# Reading a nanobody's interface with a UPF0225 protein

The target is the UPF0225 protein F9K25_04390 from Pseudomonadota, or possibly one domain of it. The nanobody's site combines an exposed stretch of strand backbone with neighbouring aromatic and aliphatic side chains. All structures and binding effects here are computed, and confirming them would take experiments.

Target sequence: MNAGSACPCDLGKAYAACCGPYLDHAQRPATAEALMRSRYSGYVLARKDYLLRTWHESTRPGALDLNDAGTVRWLGLKILRTEAGGPDDARGVVEFVARYKVGGKAHRLHETSRFVREGGQWFYLDGA

Starting nanobody: EVQLVESGGGLVQAGGSLRLSCVASGIKKNYSYMAWYRQPPGNERDWVATIDIVFKFYADSVKGRFTVSRDNAKNTLYLQMNSLEPEDTATYYCWDYGHKIWGQGTLVTVSS

Numbering runs sequentially along each chain, without an antibody scheme. Most starting contacts come from binder residues 53 to 58, in the second binding loop (CDR2). Each candidate is built on, and compared with, the best design so far.

## The CDR2 side chains

Q: Binder F55 nestles against target Y43, L66, A69 and W74. Is the F55Y candidate a weaker or stronger partner?

A: Weaker, by prediction, so the swap is dropped. Tyrosine keeps those neighbours and adds a hydrogen bond to target W74, but burying its hydroxyl in this greasy patch may cost more than the bond repays.

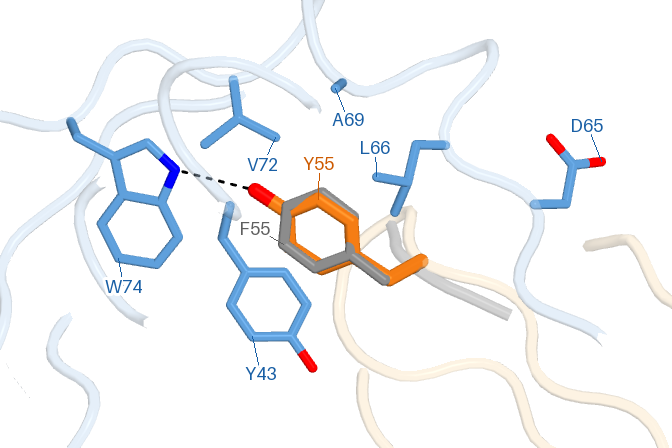
F55Y beside target Y43, L66, A69 and W74, with the old side chain gray, the new one orange and target residues blue. These views use one predicted model apiece and draw its polar contacts as dashes; the text counts only contacts that most of the models share.

Q: Binder I53 rests on target W74 and Y100, and binder V54 on target D68 and V72. Rate I53L+V54K: helps, hurts, or neutral?

A: It is predicted to hurt badly, and no reliable binding pose emerges. Lysine may sit poorly against nonpolar target V72, though either swap could be responsible.

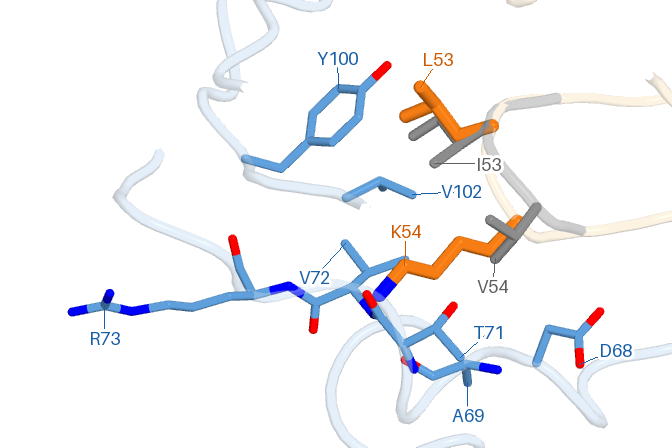
I53L+V54K laid onto the earlier pose, near target D68, V72 and Y100.

Q: Binder S32, in CDR1, has no steady target contact, while F57 lies against target W55, P61 and L64. Does S32G+F57V show enhanced affinity?

A: No, predicted affinity is greatly diminished, and the pose is uncertain. Valine removes a broad ring and glycine may loosen CDR1; this pair cannot separate the effects.

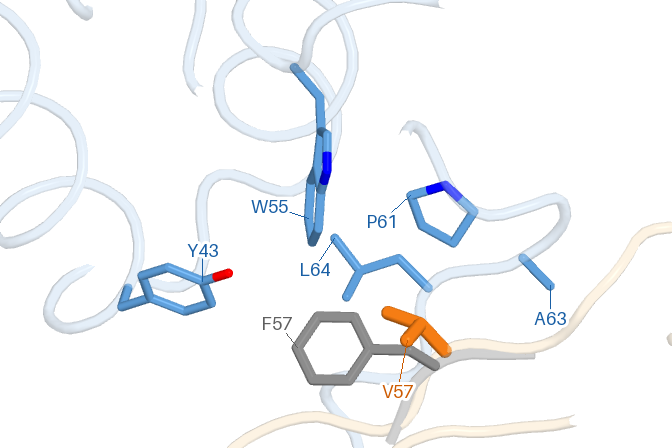
The F57V swap beside target W55, P61 and L64.

## The backbone pairing and its neighbours

Q: Binder V54 touches target D68 and V72; binder Y58 forms backbone hydrogen bonds with target G62 and A63. Is V54Y+Y58F an upgrade or a downgrade?

A: A steep predicted downgrade, with no dependable pose. Phenylalanine can make the same backbone bonds, so crowding at position 54 is plausible, though unproven.

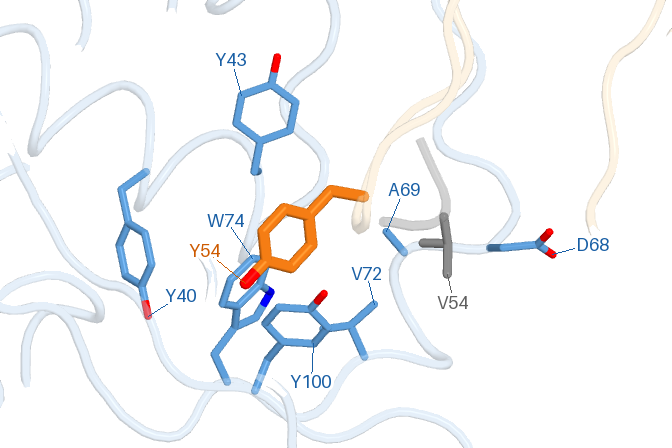
V54Y laid onto the earlier pose, near target D68, V72 and W74.

Q: Binder K56 pairs its backbone with target D65, as binder Y58 does with target G62 and A63. What would you expect from K56H+Y58M?

A: Expect much weaker binding, with the binder's placement unresolved. Both swaps preserve the backbone groups, which suggests that at least one of these side chains matters too.

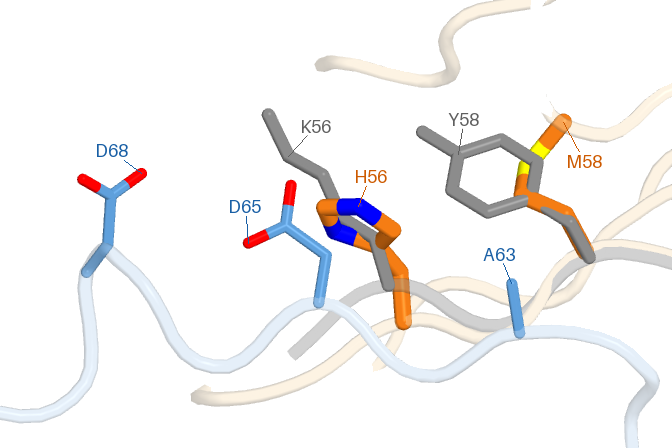
K56H+Y58M laid onto the earlier pose, near target A63, D65 and D68.

Q: Binder D52 makes no lasting target contact, while K56 lies along target D65. Is D52P+K56H a weaker or stronger partner?

A: Far weaker, the prediction suggests, and no clear pose forms. Proline could distort CDR2, or the mostly neutral histidine could forfeit an attraction to acidic target D65.

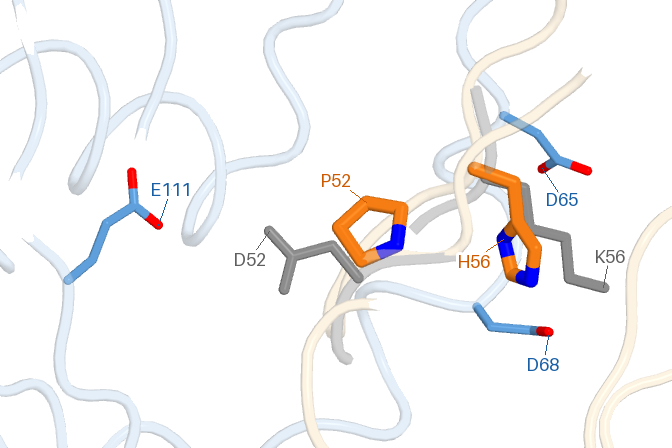
D52P+K56H laid onto the earlier pose, near target D65, D68 and E111.

## The middle of the contact strip

Q: The ring of binder F55 meets target Y43, L66, A69 and W74. Rate F55L: helps, hurts, or neutral?

A: It hurts predicted binding severely, leaving the pose in doubt. With tyrosine also losing, this pocket seems to prefer a ring that is both flat and nonpolar.

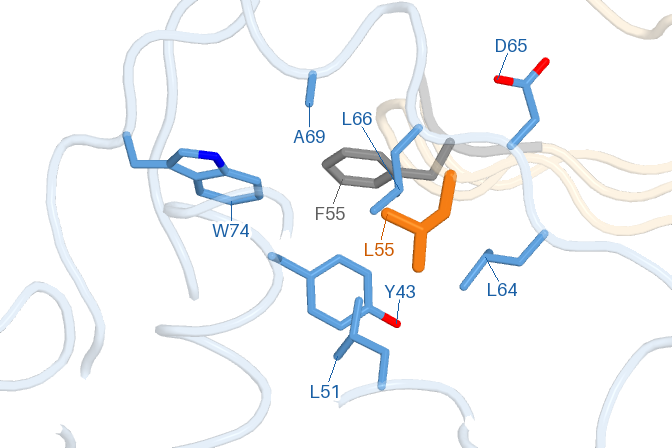
F55L among target Y43, L66, A69 and W74.

Q: Binder F57 covers target W55, P61 and L64. Does F57L show enhanced affinity?

A: No, computed affinity is sharply diminished, and no trustworthy contacts can be read. Leucine is hydrophobic but probably cannot replace an aromatic face against tryptophan and proline.

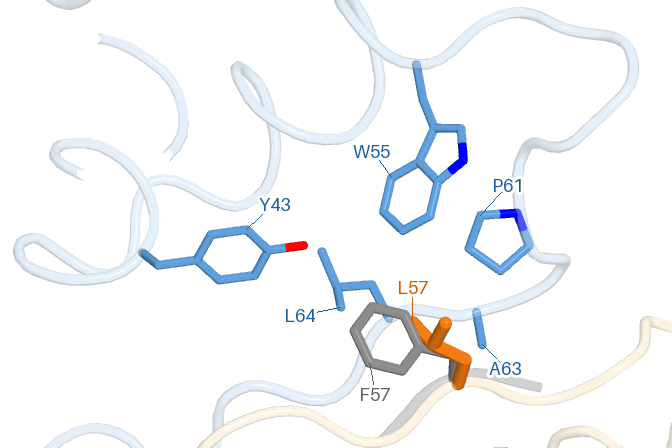
F57L beside target W55, P61 and L64.

Q: Binder K56 leans on target D65 and bonds to its backbone. Is K56F an upgrade or a downgrade?

A: A large modelled downgrade, without a settled pose. Near acidic target D65 and D68, a flexible, positive side chain probably fits better than a neutral ring.

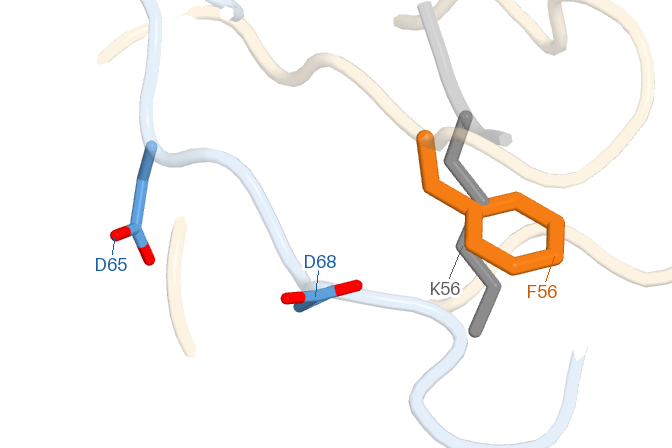
K56F near target D65 and D68.

Q: What would you expect from F57V alone, replacing the binder ring that touches target W55, P61 and L64?

A: Expect far weaker binding. Valine reaches the same residues, binder Y33 gains packing and a hydrogen bond to the backbone of target G127, and binder I53 reaches target L109. These additions apparently cannot make up for the lost ring, and the loss occurs even without S32G.

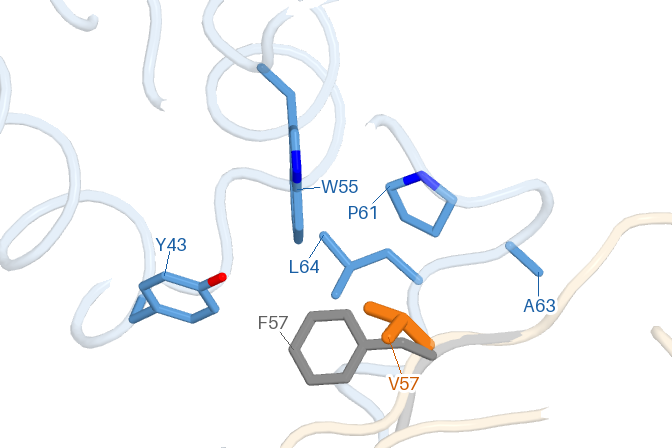
F57V among target Y43, W55, P61 and L64.

## The start of CDR2, with CDR3

Q: Binder D52 lacks a steady partner, and V54 sits against target D68 and V72. Is D52S+V54I a weaker or stronger partner?

A: Much weaker in the prediction, so the starting nanobody remains the best design so far. The pose is unreliable; isoleucine's extra carbon may crowd the site, but neither swap is isolated.

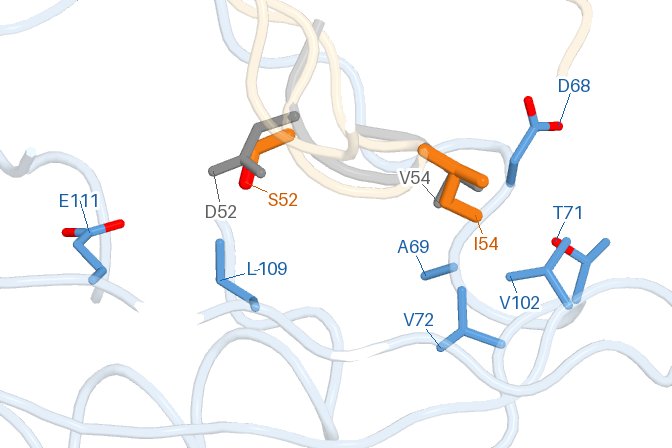
D52S+V54I near target D68, V72, L109 and E111.

Q: Neither binder D52 nor H99, in CDR3, consistently touches the target. Rate D52H+H99N: helps, hurts, or neutral?

A: It helps predicted binding, and both swaps are carried forward. Binder H52 now meets target L109, binder D60 meets target G62, and binder N99 still has no steady contact. A ring plausibly suits leucine better than a carboxylate does, but the credit belongs to the pair.

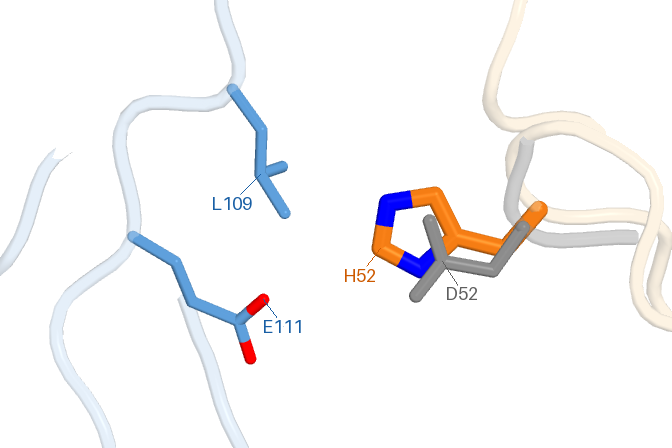
D52H beside target L109 and E111.

## The hydrophobic contacts

Q: Binder F57 faces target W55, P61 and L64. Does F57D show enhanced affinity over the best design so far?

A: No, predicted affinity falls steeply, and no convincing pose remains. Aspartate removes the ring and would bury a charge among nonpolar groups, both probably costly.

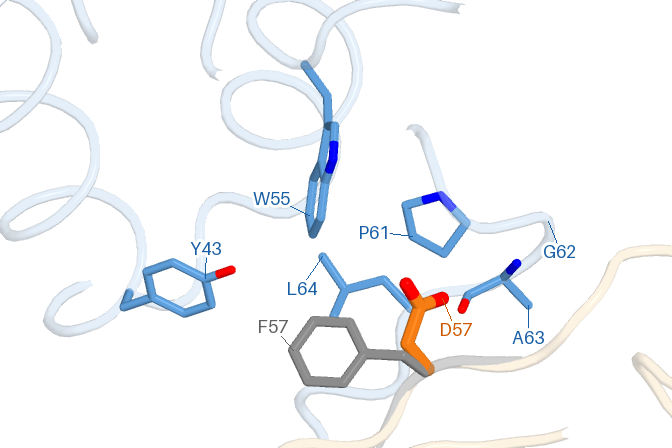
F57D laid onto the earlier pose, near target W55, P61 and L64.

Q: Binder V54 contacts target D68 and V72, and binder F55 contacts target Y43, L66, A69 and W74. Is V54W+F55W an upgrade or a downgrade?

A: A major computed downgrade, with the binder's position uncertain. Adjacent tryptophans may overfill the site, though their separate effects are unknown.

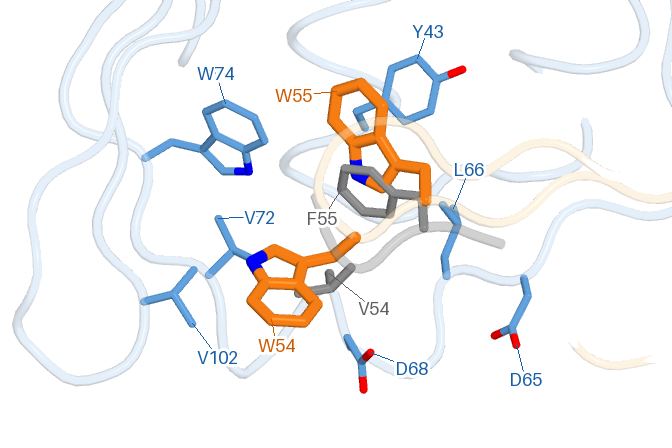
V54W+F55W among target Y43, L66, V72 and W74.

Q: What would you expect from V54L, at the binder position resting on target D68 and V72?

A: Expect much weaker binding, so valine stays. Leucine keeps both neighbours and reaches target V102, while binder H52 gains a hydrogen bond to target E111. These contacts do not explain the loss; valine's compact shape may simply fit better.

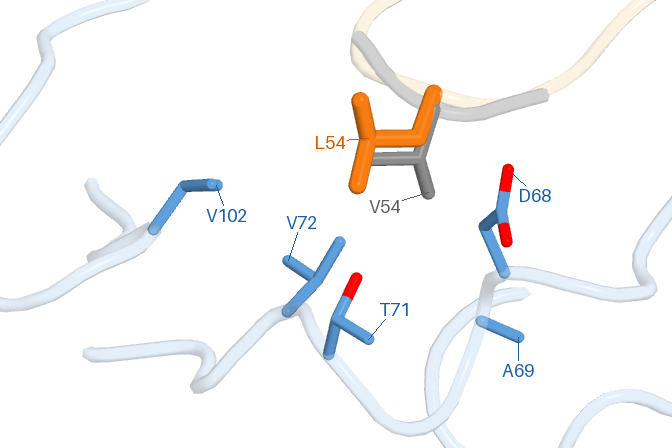
V54L near target D68, V72 and V102.

## CDR1 and the target's C-terminal strand

Q: Binder Y33 only grazes target G127. Is Y33R a weaker or stronger partner?

A: Stronger, by prediction, and the swap is kept. Arginine forms a salt bridge with target E111 and a hydrogen bond to the backbone of target G127. Its long, positively charged side chain likely suits this acidic edge.

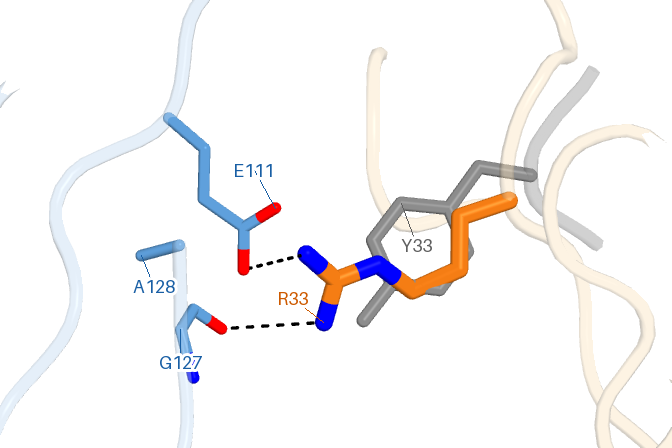
Y33R beside target E111, G127 and A128.

## The whole interface

The best design overall carries Y33R+D52H+H99N and is predicted to bind far better than the start. Its interface is modelled with confidence, although binder H52 no longer shows a steady contact with target L109.

Final nanobody: EVQLVESGGGLVQAGGSLRLSCVASGIKKNYSRMAWYRQPPGNERDWVATIHIVFKFYADSVKGRFTVSRDNAKNTLYLQMNSLEPEDTATYYCWDYGNKIWGQGTLVTVSS

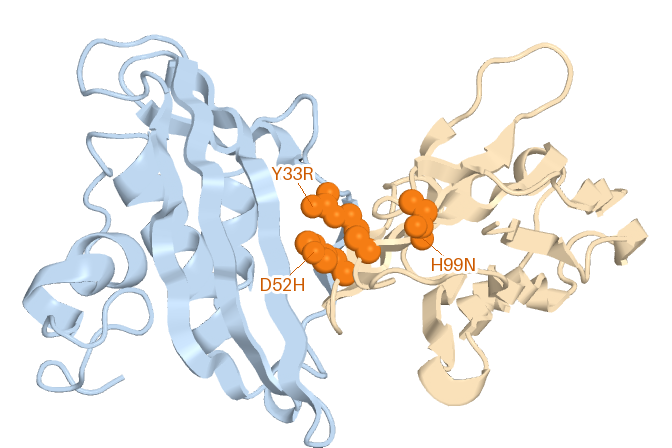
The final complex, with the target pale blue, the binder pale orange and side chains that differ from the start as orange spheres.

The predictions favor a CDR2 that pairs its backbone with the target through K56 and Y58, with phenylalanine at both 55 and 57. They favor compact valine at 54, lysine at 56 and arginine at 33, facing target E111. Binder I53 and framework W47 supply further nonpolar packing, while H52 and N99 are supported only as a pair.

They disfavor trading either phenylalanine for an aliphatic side chain, adding a hydroxyl at 55 or a negative charge at 57, enlarging 54, and placing a ring at 56. Extra contacts alone do not ensure better predicted binding: the gains come from preserving the central strip and changing residues outside it.